The target is a DUF1579 domain-containing protein from an Elusimicrobiota bacterium.

Target sequence: MIPISHTFLLRPGLWRAQGRVFDSEHQPRIAHGEIFVEHEALQWALRGSFEIGDLSPRLEATCAVAPFRGGTAARWSLSHPAWGALEGTFDFAGRRIFSGFRSADGSRSGVQTLTQKDGRAYLAEGELRRGRVVAWSWALALRWGGLRSVR

Starting binder, a nanobody numbered straight along its chain: QVQLAESGGGLVQAGGSLRLSCAASGRDFDVFMAGWFRQAPGKERDFVAGIFSFRGSKYYADSVKGRFTITRDNYKNTLYLQMDSLKPEDTAVYYCKGFIFDDAEDGFRDVWGQGTLVTVSS

Predicted complex (target, then binder):
């Protein structure tokens, strides 16, 4: 049973994100962007668009989420422009949404935790590894932006 | 509202050791990254070591790898830097830095300590 207080993923709409991303050299980059959550008939979609520091162009990706099958977890997949194809889960427990993920060949893996501050805000933190090396890490605040599309 | 205070600096002979501490005080904040920086006379402030709170991953500047060890006590909100095999080129003012989410500011920000002097004599 997913805790009733969760809102991210469970409600369609816009989330605005801001914070920092760190590369393997500890270079911080200011990050901001949007995540639009859609509940379609056969699957859910998270459409992300992020500006990260001096990187160009914007990083855009859509995460496909399998509908819940009863319980507290959902599978997802993503073809990321910088990180390639990834698959993982969203696991709901308490005030947190945990996600473990990996590439098909196992060369990349990662984890993310979203901690709910209230119904309109989460703090996200996570990392992506290539083998034993942390290639990227991040800390982002996600804030509810309403039901309309970004742009 | 969030403050960092370094301690443990001083004078030490080359080959010696020091342990720096950085205590965080304040309420209603979350720490996402903490680290140590140093500034030698006439030089820019350089990264020394960092630790990410999420999974505790540690990072070191090449010049200190194998000699310095960063650790964090989450219950005491204290960051440590164990410095072994010290060299004269390690002489600098050492600063503690926190990357935090401040509930009162409703945002991320950097917090710096005032610095502690480490002098390594030959």

Every structure and every change in binding described here comes from a computer model's predictions, with nothing measured at the bench.

Round 1 makes three replacements in the binder at once: R55L/Y59L/F108I. In CDR2, R55 forms a salt bridge with target E127, lies against V111 and sits near the like-charged R129, while Y59 rests on H26. In CDR3, F108 covers G19, A139, L140 and A141. R55L/Y59L/F108I — predicted call: far worse. The model no longer places the binder with confidence, so there are no new contacts to read. Losing the arginine's charge beside E127 may contribute, but the three changes arrive together and none can be blamed alone. The starting design stays the template.

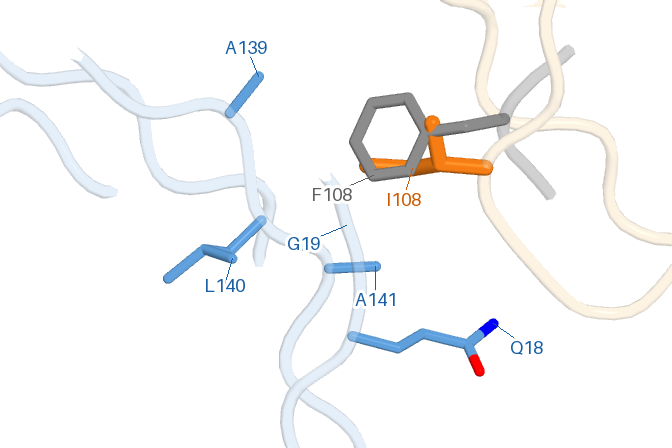
F108I, one of the round's three replacements, with the old side chain in gray, the new one in orange and target residues Q18, G19, A139, L140 and A141 in blue. The close-ups each come from a single predicted structure, whose polar contacts are dashed; the text follows the consensus of the predictions, so the two can differ.

Round 2 tests F99D, in CDR3. The binder's F99 lies over target R20 and F22, one charged residue and one aromatic. Against the target, the F99D variant is predicted to perform far worse than the template. Again the modelled pose falls apart, leaving no contacts to compare. An acid could in principle attract R20, but it is small and charged where F22 offers a greasy surface, and that loss probably outweighs any attraction. The template is unchanged.

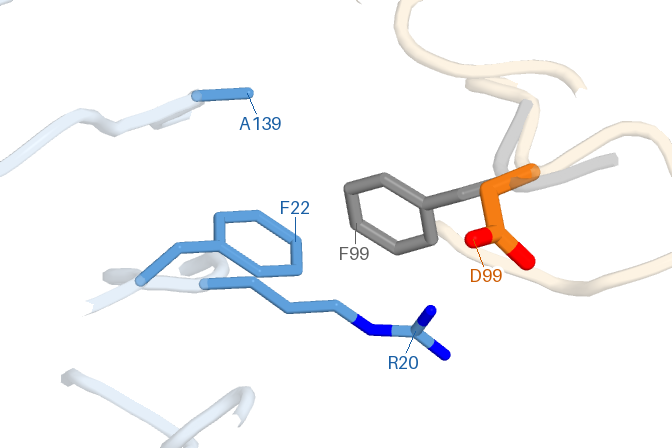
F99D in CDR3, drawn with target residues R20, F22 and A139.

Round 3 tests D30T, in CDR1. The binder's D30 forms a salt bridge with target K117, a lysine that D103 in CDR3 also pairs with. The D30T variant is predicted to show stronger binding than the template. T30 makes no lasting contact with the target, so the contacts themselves don't explain the gain. One possible reading is that D103 already satisfies K117, which makes a second acid dispensable. D30T is carried forward into the template.

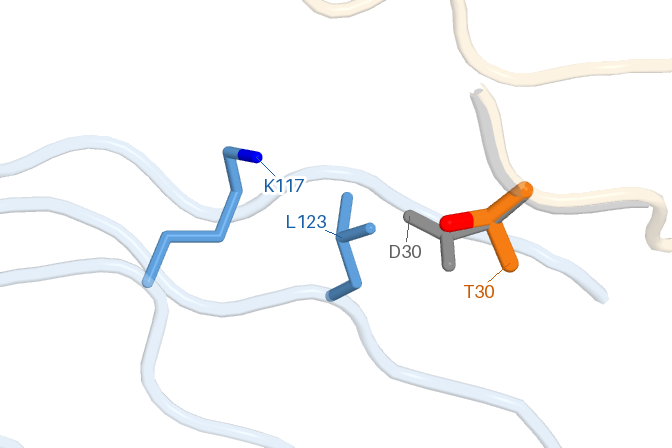
D30T in CDR1, drawn with target residues K117 and L123.

Round 4 tests M33T, also in CDR1. In the current template, the binder's M33 leans on target H26. M33T — predicted call: far better. T33 keeps H26 and adds contact with F22. The smaller, more compact side chain may simply fit better in the space beside these two rings. M33T joins the template.

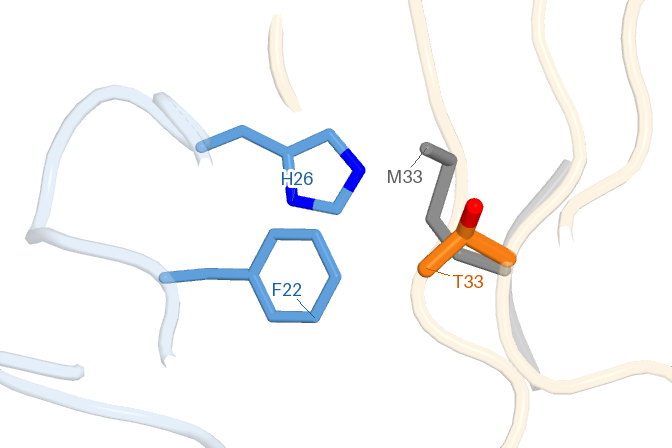
M33T in CDR1, drawn with target residues F22 and H26.

Round 5 combines three replacements: F32I/F99L/D106M. In CDR1, F32 covers target L123, E125 and A139. In CDR3, F99 touches R20 and F22, while D106 has a salt bridge with R143 and a hydrogen bond to it from its own backbone. Against the target, the F32I/F99L/D106M variant is predicted to perform better than the template. I32 now touches only A139, and L99 only R20. M106 trades its polar links to R143 for packing against K117, A121 and R143. Elsewhere, F108 picks up L123, F52 lets go of H26, and K97 no longer sits close to the like-charged R20. Easing that repulsion might help, but the gain belongs to the set and can't be assigned to any one member. All three replacements are carried forward.

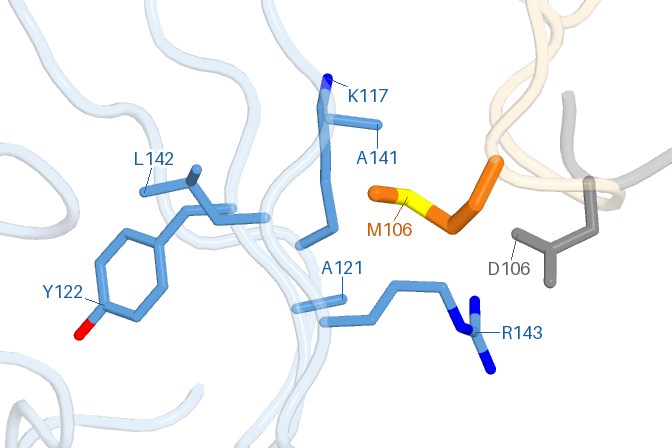
D106M, one of the round's three replacements, drawn with target residues K117, A121, Y122, A141, L142 and R143.

Round 6 tests F54Y, in CDR2. The binder's F54 spreads over target V111, Q112, T113, E125, G126 and E127. The F54Y variant is predicted to show binding about on par with the template. Y54 keeps most of that surface, loses E127, and gains hydrogen bonds to both the backbone and the side chain of T113. F52 also regains H26. The new hydrogen bonds may do little more than repay the cost of taking the tyrosine's hydroxyl out of water. F54 stays in the template.

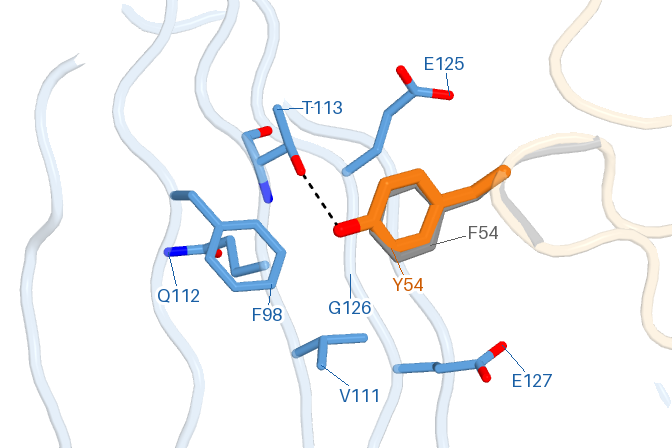
F54Y in CDR2, drawn with target residues F98, V111, Q112, T113, E125, G126 and E127.

Round 7 tests I32L, in CDR1. The template's I32 packs against target A139. I32L — predicted call: far worse. L32 makes only faint contact with L123, E125 and A139. Nearby, L99 gains F22 while F52 loses it. The two side chains have the same atoms and the same greasiness, so the difference presumably lies in shape: isoleucine branches right next to the backbone, leucine one carbon further out. The contacts alone don't account for so large a drop. I32 stays.

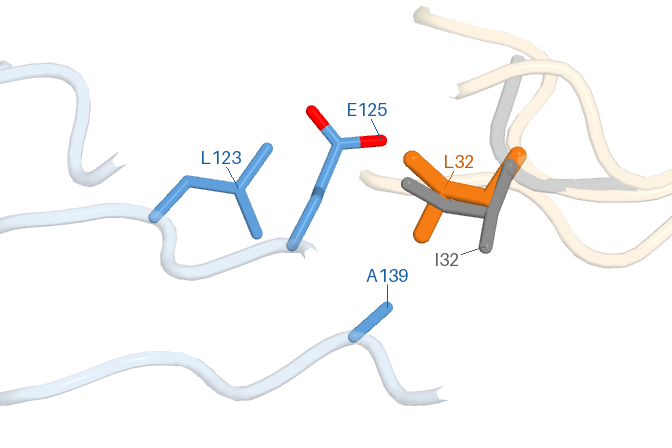
I32L in CDR1, drawn with target residues L123, E125 and A139.

Round 8 tests F101Y, in CDR3. The binder's F101 packs on target L123 and A141. Against the target, the F101Y variant is predicted to perform about on par with the template. Y101 holds both contacts and reaches K117 as well, while M106 gives K117 up. The aromatic ring is kept and one contact replaces another, which fits a level result. The template keeps F101.

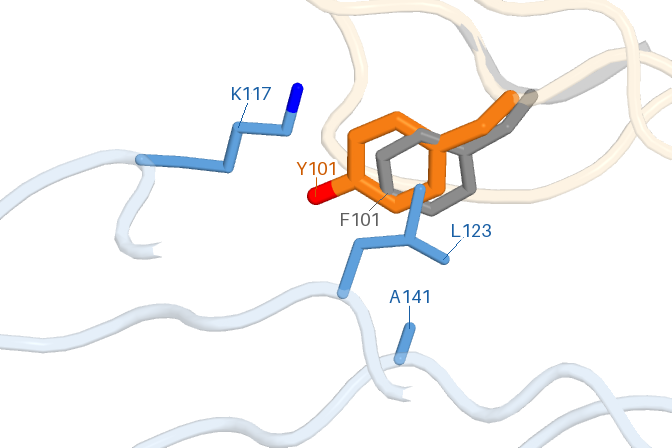
F101Y in CDR3, drawn with target residues K117, L123 and A141.

Round 9 tests F108I, in CDR3, this time by itself. The binder's F108 now covers target G19, L123, A139, L140 and A141. The F108I variant is predicted to show binding about on par with the template. I108 keeps all of these except L123. T30 gains a hydrogen bond to K117 and L99 gains F22, while F52 loses F22 and W138, and F54 loses T113. Isoleucine is smaller but still greasy, which probably suits this largely nonpolar patch well enough. The result also suggests that the collapse in round 1 owed more to R55L, Y59L or the combination, though the template has changed since then. F108 stays.

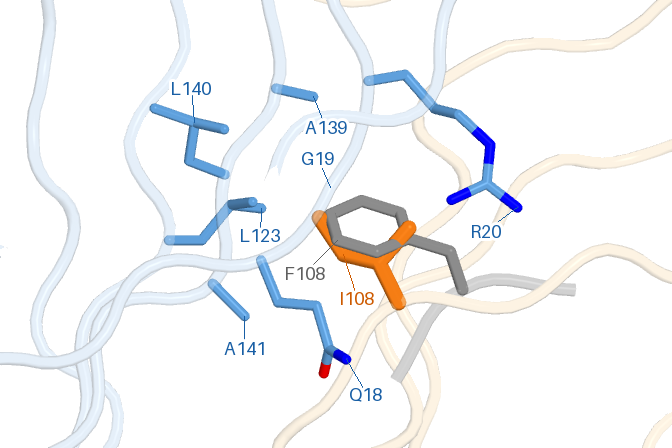
F108I in CDR3, drawn with target residues Q18, G19, R20, L123, A139, L140 and A141.

Round 10 tests F54L, in CDR2. The template's F54 has the same broad footprint as in round 6, from target V111 to E127. F54L — predicted call: about the same. L54 touches only E125 and G126. Meanwhile I32 gains E125, F52 gains H26 and L99 gains F22. These small gains nearby may offset the lost ring. F54 remains.

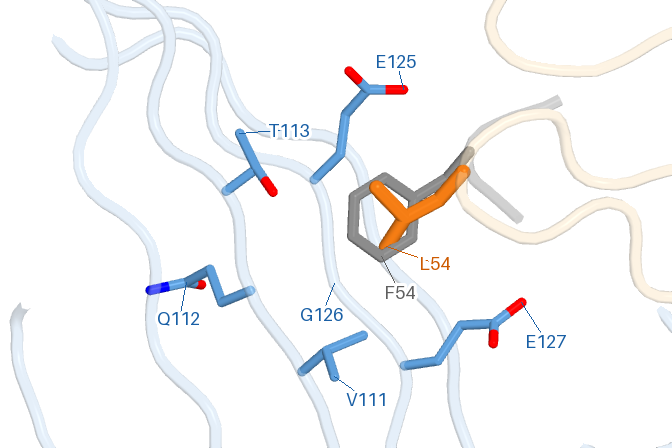
F54L in CDR2, drawn with target residues V111, Q112, T113, E125, G126 and E127.

Round 11 tests R55I, in CDR2. In the template, the binder's R55 packs along target V111 and E127, though the salt bridge seen in the starting design is no longer modelled. Against the target, the R55I variant is predicted to perform worse than the template. I55 keeps E127 but not V111, and F54 loses E127 too. A greasy side chain offers the acidic E127 no opposite charge, which is the likely cost. R55 stays.

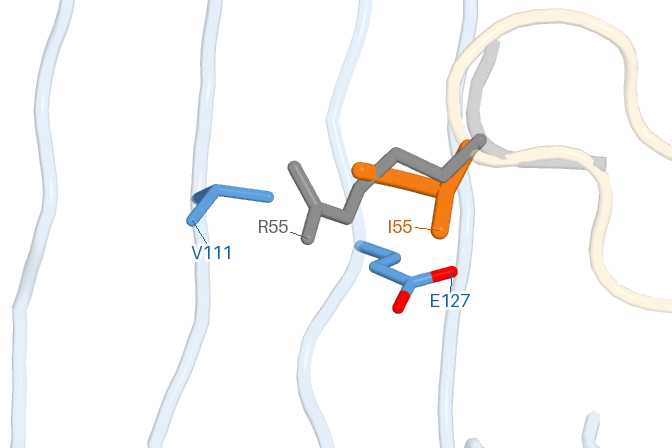
R55I in CDR2, drawn with target residues V111 and E127.

Round 12 tests R55K at the same position, where R55 touches target V111 and E127. The R55K variant is predicted to show binding about on par with the template. K55 also keeps E127 and drops V111, the same direct contacts as isoleucine. What lysine retains is the positive charge, which probably explains why it is tolerated. The template is unchanged.

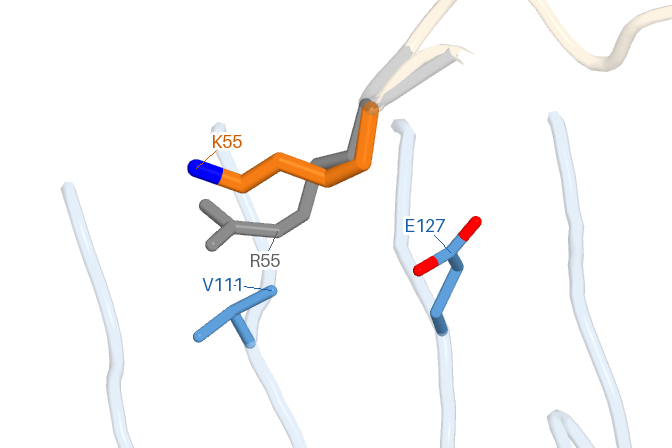
R55K in CDR2, drawn with target residues V111 and E127.

Round 13 tests M106S, in CDR3. The binder's M106 packs on target K117, A121 and R143. M106S — predicted call: about the same. S106 only grazes K117, A121, A141 and R143. Losing most of a long side chain at so little cost suggests that the methionine's packing contributes little here. M106 stays in the template.

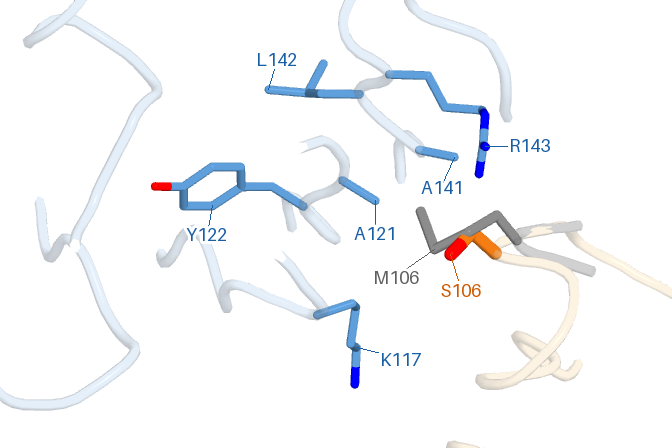
M106S in CDR3, drawn with target residues K117, A121, Y122, A141, L142 and R143.

Round 14 tests F108Y, in CDR3. The binder's F108 covers target G19, L123, A139, L140 and A141. Against the target, the F108Y variant is predicted to perform far worse than the template. Y108 keeps G19 and A139 and makes a hydrogen bond to the backbone of A139, but loses L123, L140 and A141. A polar hydroxyl probably sits poorly in this greasy patch, and one hydrogen bond doesn't make up for it. F108 stays.

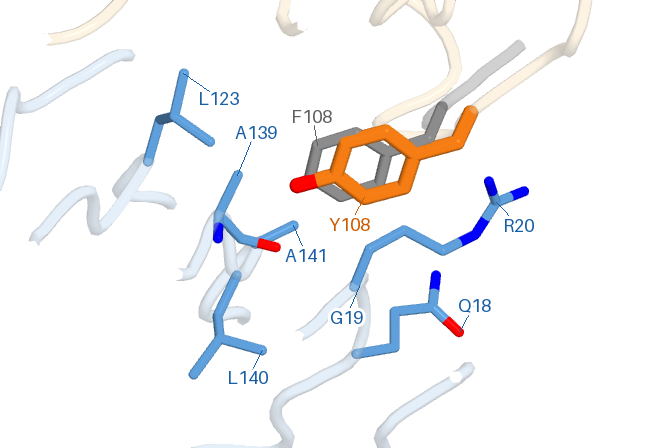
F108Y in CDR3, drawn with target residues Q18, G19, R20, L123, A139, L140 and A141.

Round 15 tests F101S, in CDR3. The binder's F101 packs on target L123 and A141. The F101S variant is predicted to show weaker binding than the template. S101 has no lasting contact with the target. M106 picks up L123, but F52 loses F22. Serine is too small and polar to replace the ring's greasy surface, which is the likely reason. F101 stays.

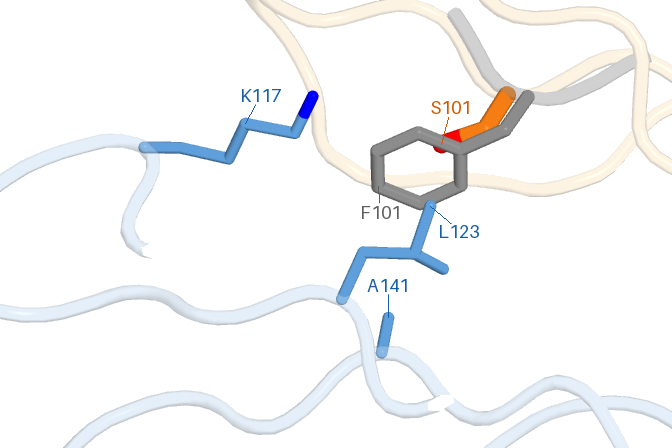
F101S in CDR3, drawn with target residues K117, L123 and A141.

The overall best is therefore the template that has stood since round 5, carrying D30T, F32I, M33T, F99L and D106M. It is predicted to bind far better than the starting design.

Final binder sequence: QVQLAESGGGLVQAGGSLRLSCAASGRDFTVITAGWFRQAPGKERDFVAGIFSFRGSKYYADSVKGRFTITRDNYKNTLYLQMDSLKPEDTAVYYCKGLIFDDAEMGFRDVWGQGTLVTVSS

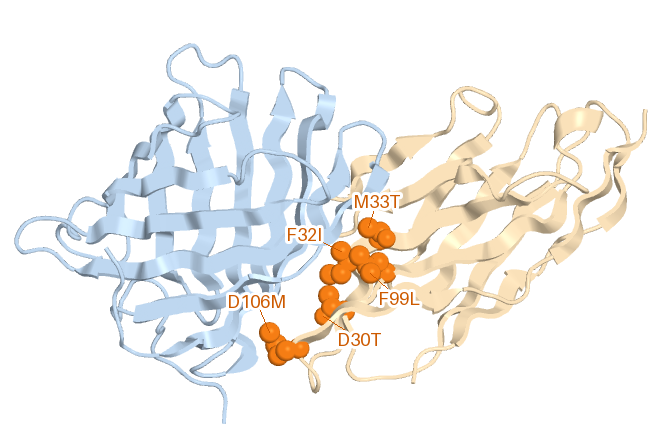
The whole final complex, with the target in pale blue, the binder in pale orange and the side chains that differ from the start as orange spheres.

For this target, the predictions favor a greasy CDR3 core. Position 108 wants a nonpolar side chain against L123, A139, L140 and A141: phenylalanine or isoleucine serves, tyrosine does not. Position 101 wants an aromatic ring on L123 and A141, with or without a hydroxyl, and serine is too little. At position 55, a positive charge near E127 looks worth keeping, whether from arginine or lysine. In CDR1, threonine at 33 suits F22 and H26 better than methionine, and isoleucine at 32 is strongly preferred to leucine.

Other positions are more forgiving. Position 54 accepts phenylalanine, tyrosine or leucine, and 106 accepts methionine or serine. The acid at 30 is better replaced by threonine. An acid at 99 is best avoided; leucine is acceptable there, though its own share of the round 5 gain is unknown. D103 and D110, modelled in salt bridges with K117 and R20, were never varied, so their importance is only inferred.